# Editing a nanobody against a DUF2478 protein

The target is the DUF2478 domain-containing protein from Aliiroseovarius crassostreae.

Target sequence: MKLAYVIAPGRGKTNELLAGVADALGERGLRLAGTVQLDTERAEEFHCDMDVLVLPDGPKIRISQYLGANARGCKLNPEALEMAVAATETQITKGADLLIVNKFGKQEAEGRGFRHAVGEALSRDIPAIIGVAGTTVDAFLDYVGDAEELPPEPDALLSWALEATGQTK

Starting nanobody, numbered sequentially rather than by an antibody scheme: QVQLQESGGGLVQAGGSLRLSCAGSGRISDFALVAWFRQAPGKEREFVSSIDIKEGVTVYRDSVKGRFTIARDNAANAVYLQMNSLKPEDTAVYYCAAFRTTTPSIYWGQGTQVTVSS

Predicted starting complex, target first:
């Protein structure tokens, strides 16, 4: 089984790492499935926009919901997340060299979100890199059994991905 | 503005069948994915099935595999959900949802009630 995960502090570090791996592998022509989170810049107002790009080439899906100016932080839109999951499972069915899941978090720990897509990729022997929230690491490991923790560093993730996909050069 | 409309809901006996339809004010071929969700009273909205419009690839929630079939009909400009062997636990409001490749927005229908009596 070729399964790796990375735990990184919040503030987007894991998103940047996984997006970098996706870019590098896409330039090499690999078929990717899954999601990377995109940072959305706002010019004038505090707002939390969480968008994911469904690999390889879209669509882009807003997985956050804005709850008004007085709301604290960013709230996940579970229905939008499930649409991103559906698109990802479609790509796994079409065929993929690597699955990237930007976050295995509370939804996945509770049996929703990307949980099934990860299981499907593993059953097809598709290597995967999973961003895991620190609060859900135990639930993730209980689900997948055995996985390799990677340091949150670009070279470590890329080296692992190249080896797992047979791209060692 | 894209609007989705569901139809075909109703009351049916357990073991029966219903066919839901999802149609839009625009062309269904403009979407990347069309999906059905459902929401039972007091529960979160859950995924049921989806179809990739370009290639026709389908995905199903495990609990409906073998009983439900999603299909597109480009000539009718619609996506259908054929629901067979219905069970009381399939009782829910069913929603059609879709997205295009060029926007981060999900388009939702208003929902259609499906009630399966024992």

Every structure and effect on binding here is a model's informed guess, not a measurement.

## Mutant 1

What happens when the binder changes leucine 33 to methionine, valine 57 to isoleucine and proline 104 to glycine? Leu33 touches target Ala86 and Ala87, and Val57 meets target Thr90, Thr93 and Lys94. Pro104 lies along target Lys60 to Arg62, with a backbone hydrogen bond to Arg62.

Prediction: The trio is predicted to strengthen binding and becomes the running best. Met33 contacts target Met83 and Ala86, Ile57 keeps valine's partners, and Gly104 nearly lets go. Better helix packing may outweigh that loss, but no single edit can be credited.

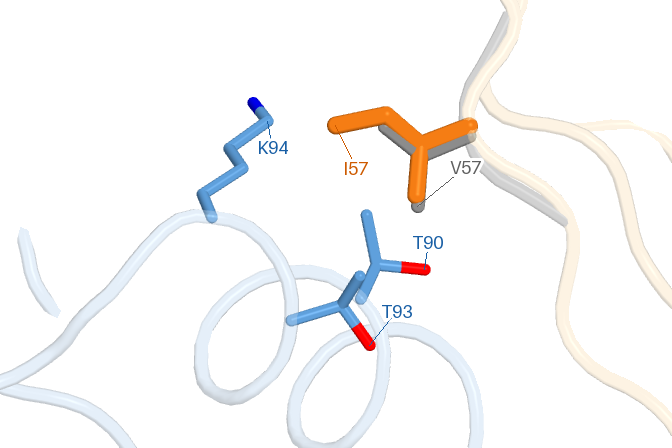
Valine 57 to isoleucine beside target Thr90, Thr93 and Lys94, with the old side chain gray, the new one orange and target residues blue. These views use one predicted model apiece and draw its polar contacts as dashes; the text counts only contacts that most of the models share.

## Mutant 2

How does the binder fare with valine 59 to tyrosine, threonine 103 to leucine and glycine 104 to serine? Val59 rests against target Glu89, while the other two skim the strand around target Lys60.

Prediction: Binding is predicted to weaken sharply. Tyr59 adds target Ala86 and Ser104 settles against the strand, but binder Met33 loses target Met83, and binder Asp52 loses its salt bridge to target Lys94. The new contacts may displace existing ones.

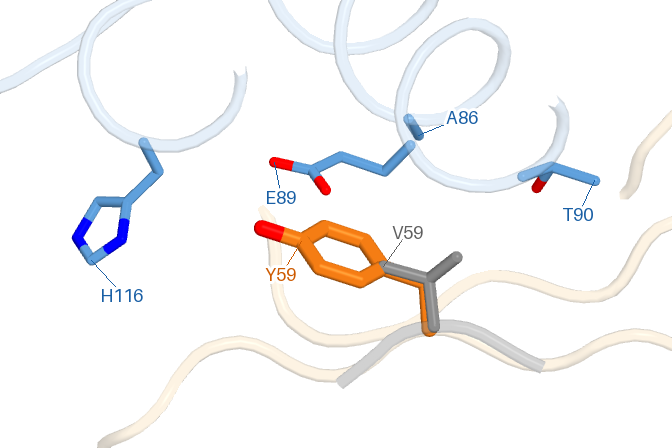
Valine 59 to tyrosine near target Ala86, Glu89, Thr90 and His116.

## Mutant 3

Binder Ile106, in CDR3, sits against target Ala80 and Met83. What does isoleucine 106 to threonine do?

Prediction: It is predicted to weaken binding greatly, and the binder cannot be placed reliably. A smaller, polar side chain probably suits this hydrophobic patch poorly.

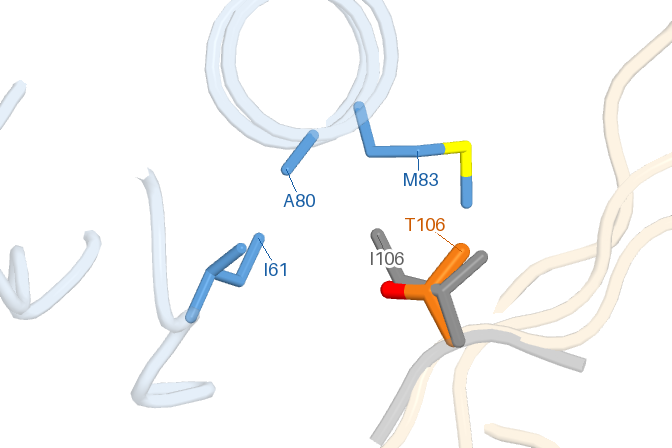
Isoleucine 106 to threonine near target Ile61, Ala80 and Met83.

## Mutant 4

In CDR2, binder Asp52 touches target Thr90 and pairs with Lys94. What follows from aspartate 52 to isoleucine?

Prediction: Much weaker binding is predicted, with no dependable arrangement of the complex. A branched hydrocarbon may fit badly beside these polar residues.

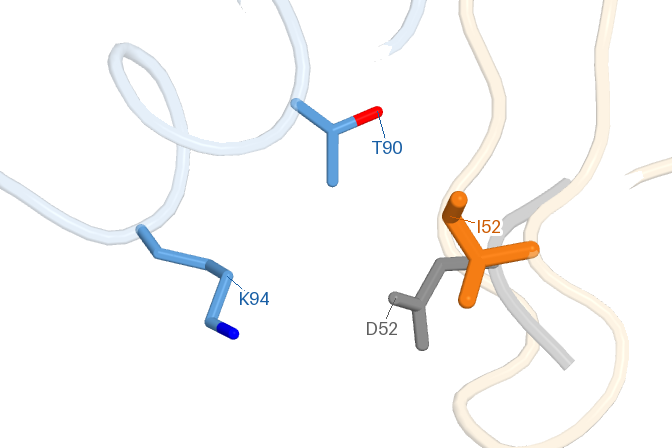
Aspartate 52 to isoleucine beside target Thr90 and Lys94.

## Mutant 5

What about aspartate 52 to tryptophan, glycine 104 to alanine and isoleucine 106 to valine? On the target, Asp52 meets Thr90 and Lys94, Gly104 grazes Lys60 to Arg62, and Ile106 touches Ala80 and Met83.

Prediction: The combination is predicted to weaken binding severely. No trustworthy pose emerges, so contacts cannot show which edit is responsible.

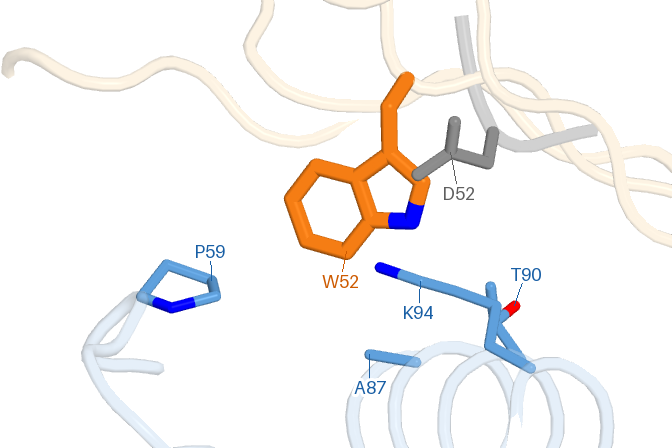
Aspartate 52 to tryptophan near target Pro59, Ala87, Thr90 and Lys94.

## Mutant 6

Binder Ala97 begins CDR3 and touches target Met83. How does alanine 97 to proline fare?

Prediction: The edit is predicted to weaken binding. Pro97 still touches Met83, so the cost may lie in the backbone, which proline constrains and deprives of a hydrogen bond donor.

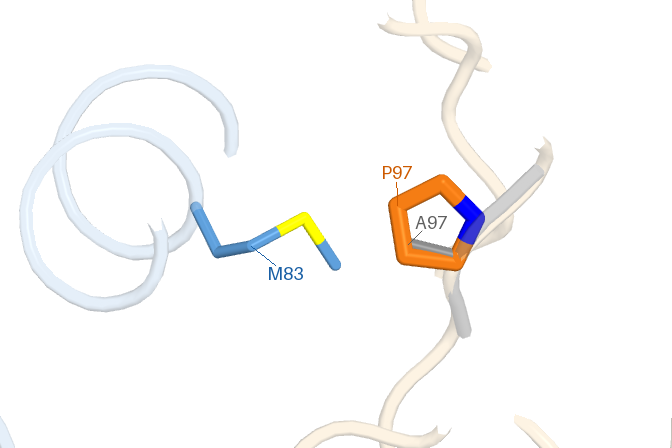
Alanine 97 to proline beside target Met83.

## Mutant 7

What comes of isoleucine 57 to threonine, where CDR2 lies against target Thr90, Thr93 and Lys94?

Prediction: Binding is predicted to weaken greatly, although Thr57 keeps the same partners. Threonine may offer too little hydrophobic surface to the target's threonine methyl groups and lysine carbon chain.

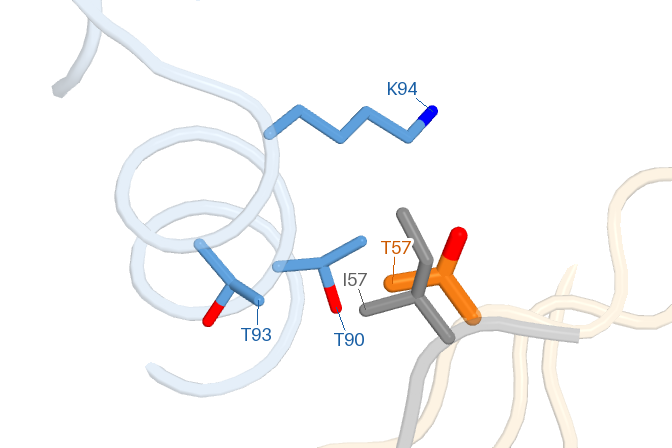
Isoleucine 57 to threonine beside target Thr90, Thr93 and Lys94.

## Mutant 8

Binder Ser50, in CDR2, only brushes target Ala86 and Thr90. What does serine 50 to lysine bring?

Prediction: Far weaker binding is predicted, and the binder's placement becomes uncertain. There may be no room for a long, charged side chain this close to the helix.

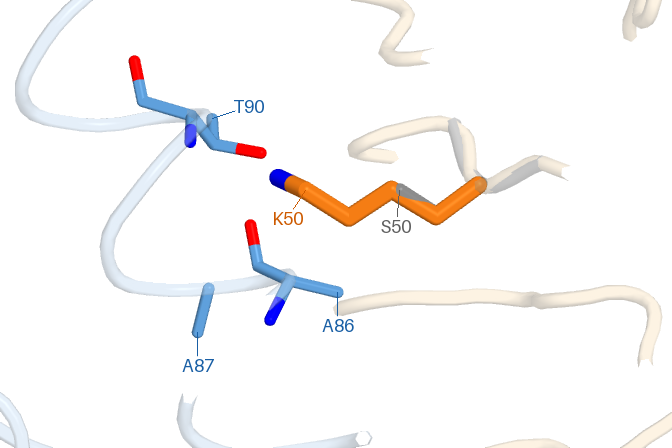
Serine 50 to lysine, overlaid on the earlier design's pose, near target Ala86, Ala87 and Thr90.

## Mutant 9

What if valine 59 to asparagine, alanine 97 to methionine and alanine 98 to tyrosine arrive together? Val59 contacts target Glu89, while Ala97 touches target Met83 and Ala98 just grazes it.

Prediction: They are predicted to weaken binding drastically. The binder adopts another pose, with Met97 on target Leu122 and Ser123 and no consistent partner for Asn59 or Tyr98. Added bulk near target Met83 may prevent the original fit.

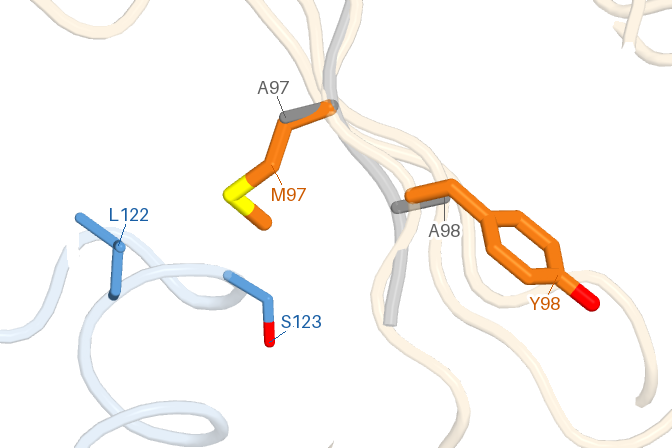
Alanine 97 to methionine and alanine 98 to tyrosine near target Leu122 and Ser123, with the old binder overlaid on the new pose.

## Mutant 10

In CDR3, binder Phe99 spans target Pro59, Ile61 and Met83. What does phenylalanine 99 to isoleucine do?

Prediction: Predicted binding is about unchanged, and the running best keeps Phe99. Ile99 retains target Pro59 and Met83 but loses Ile61, suggesting that hydrophobic character matters more here than the ring.

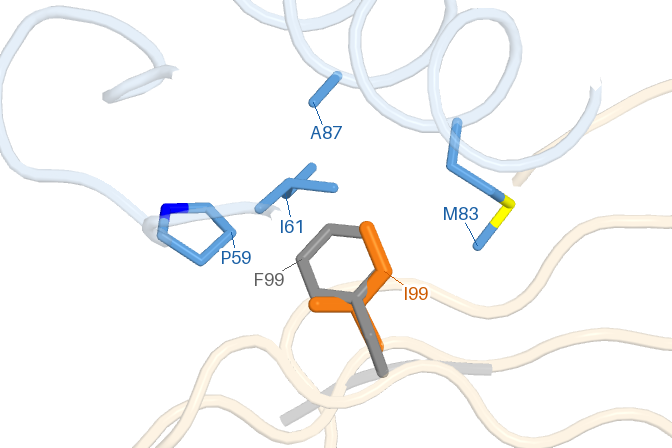
Phenylalanine 99 to isoleucine among target Pro59, Ile61, Met83 and Ala87.

## Mutant 11

How does isoleucine 106 to valine fare alone, at the contact with target Ala80 and Met83?

Prediction: This edit is predicted to weaken binding sharply. Val106 keeps Met83 but loses Ala80. Since valine and threonine both fare badly, isoleucine's reach probably matters as well as its hydrophobicity.

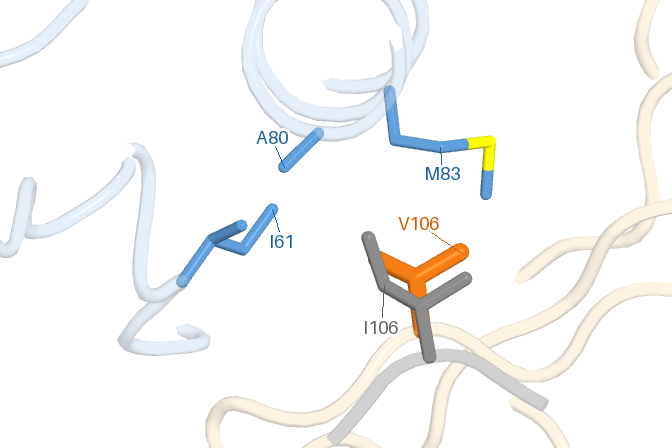
Isoleucine 106 to valine near target Ile61, Ala80 and Met83.

## Mutant 12

Binder Val59, in CDR2, leans on target Glu89. What does valine 59 to tyrosine do by itself?

Prediction: Binding is predicted to weaken greatly. Tyr59 adds target Ala86, and the binder's framework gains contacts with target Glu79 and Glu82, but binder Met33 and Ala97 both lose target Met83. As in mutant 2, the ring may nudge the binder out of position.

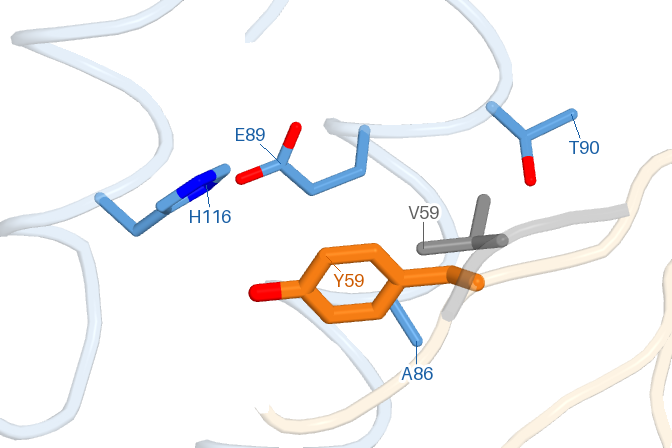
Valine 59 to tyrosine beside target Ala86, Glu89, Thr90 and His116.

## Mutant 13

What results from aspartate 52 to phenylalanine, isoleucine 57 to proline and isoleucine 106 to lysine? Asp52 and Ile57 share target Thr90 and Lys94, while Ile106 covers target Ala80 and Met83.

Prediction: Much weaker binding is predicted, without a reliable pose. Charge on a hydrophobic patch, a constrained backbone and extra bulk could each contribute.

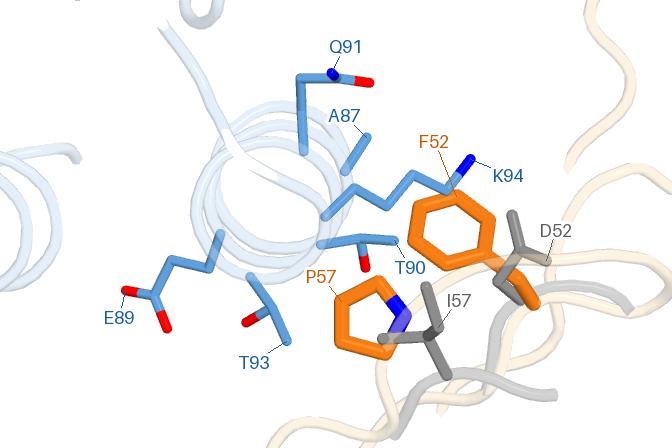
Aspartate 52 to phenylalanine and isoleucine 57 to proline, overlaid on the earlier design's pose, near target Thr90, Thr93 and Lys94.

## Mutant 14

Binder Glu55, in CDR2, forms a salt bridge with target Lys94. What follows from glutamate 55 to serine?

Prediction: The edit is predicted to strengthen binding and joins the running best. Ser55 only skims target Thr90 and Lys94. Binder Phe37 gains target Glu79, while binder Asp52 loses its own salt bridge and Ala97 leaves target Met83. These contacts do not readily explain the gain, though exposed salt bridges often contribute little.

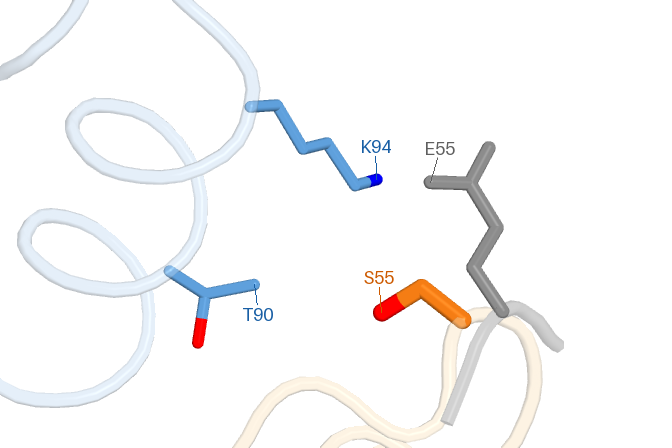
Glutamate 55 to serine near target Thr90 and Lys94.

## Mutant 15

Binder Ala32, in CDR1, has no consistent contact with the target. What does alanine 32 to tyrosine do?

Prediction: Binding is predicted to strengthen, and Tyr32 is carried forward. It reaches target Pro59 and Ala87, and binder Met33 also gains Ala87, although binder Ala35 loses target Met83. The ring probably helps by spanning the target's strand and helix.

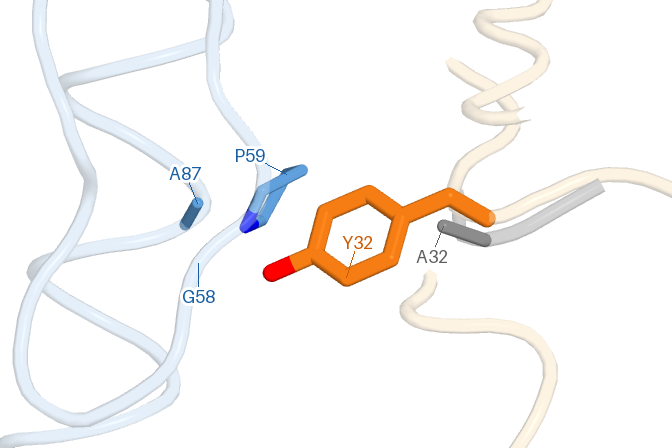
Alanine 32 to tyrosine beside target Gly58, Pro59 and Ala87.

## Mutant 16

What happens with tyrosine 32 to histidine, serine 55 to glutamate and isoleucine 57 to aspartate? Tyr32 touches target Pro59 and Ala87, Ser55 grazes target Thr90 and Lys94, and Ile57 covers those two and Thr93.

Prediction: The set is predicted to weaken binding severely. Glu55 and Asp57 both form salt bridges with target Lys94, but His32 loses Ala87, Asp57 loses Thr93, and binder Met33, Asp52 and Val59 shed helix contacts. Charge pairing seems a poor substitute for that packing.

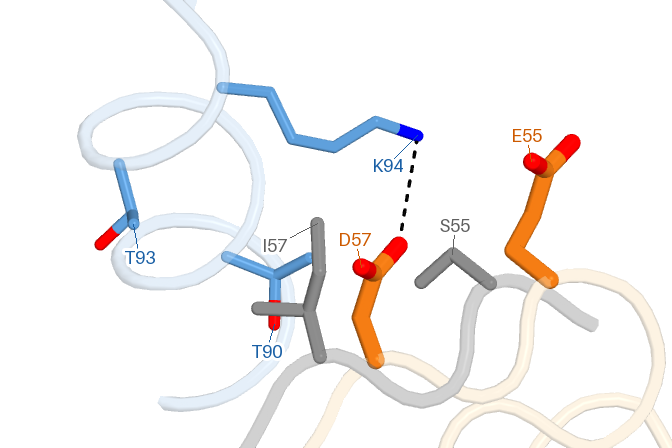
Isoleucine 57 to aspartate and serine 55 to glutamate near target Thr90, Thr93 and Lys94.

## What the predictions favor

The overall best is mutant 15, predicted to bind far more strongly than the start. It carries alanine 32 to tyrosine, leucine 33 to methionine, glutamate 55 to serine, valine 57 to isoleucine and proline 104 to glycine.

Final sequence: QVQLQESGGGLVQAGGSLRLSCAGSGRISDFYMVAWFRQAPGKEREFVSSIDIKSGITVYRDSVKGRFTIARDNAANAVYLQMNSLKPEDTAVYYCAAFRTTTGSIYWGQGTQVTVSS

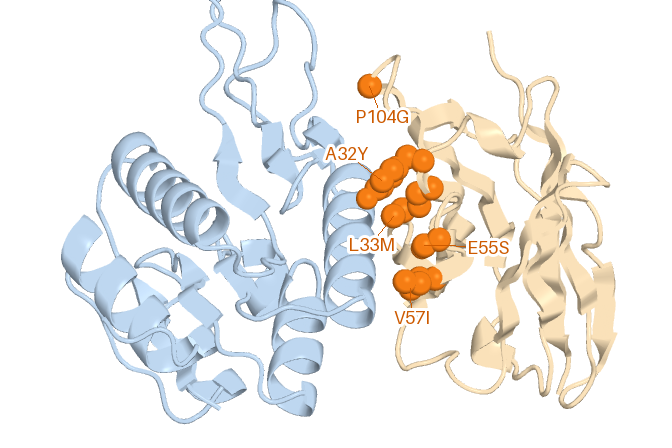
The final complex, with the target pale blue, the binder pale orange and side chains that differ from the start as orange spheres.

The predictions favor close packing along the target helix from Glu79 to Lys94 and on the neighboring strand. Binder Met33, Phe37, Phe99 and Ile106 surround target Met83. Framework Arg45, Phe47 and Trp108 add helix contacts, and framework Arg61 pairs with target Glu82 and Glu89, though no framework position is varied.

On the binder, the favored side chains are tyrosine at 32, isoleucine at 57 and 106, and a hydrophobic one at 99, where phenylalanine and isoleucine do about equally well. Compact residues are preferred elsewhere: Ser50, Asp52, Ser55, Val59 and Ala97. The predictions argue against shortening 57 or 106, and against lysine at 50, a hydrophobic residue at 52, tyrosine at 59 or proline at 97. They also disfavor giving up packing for salt bridges to target Lys94.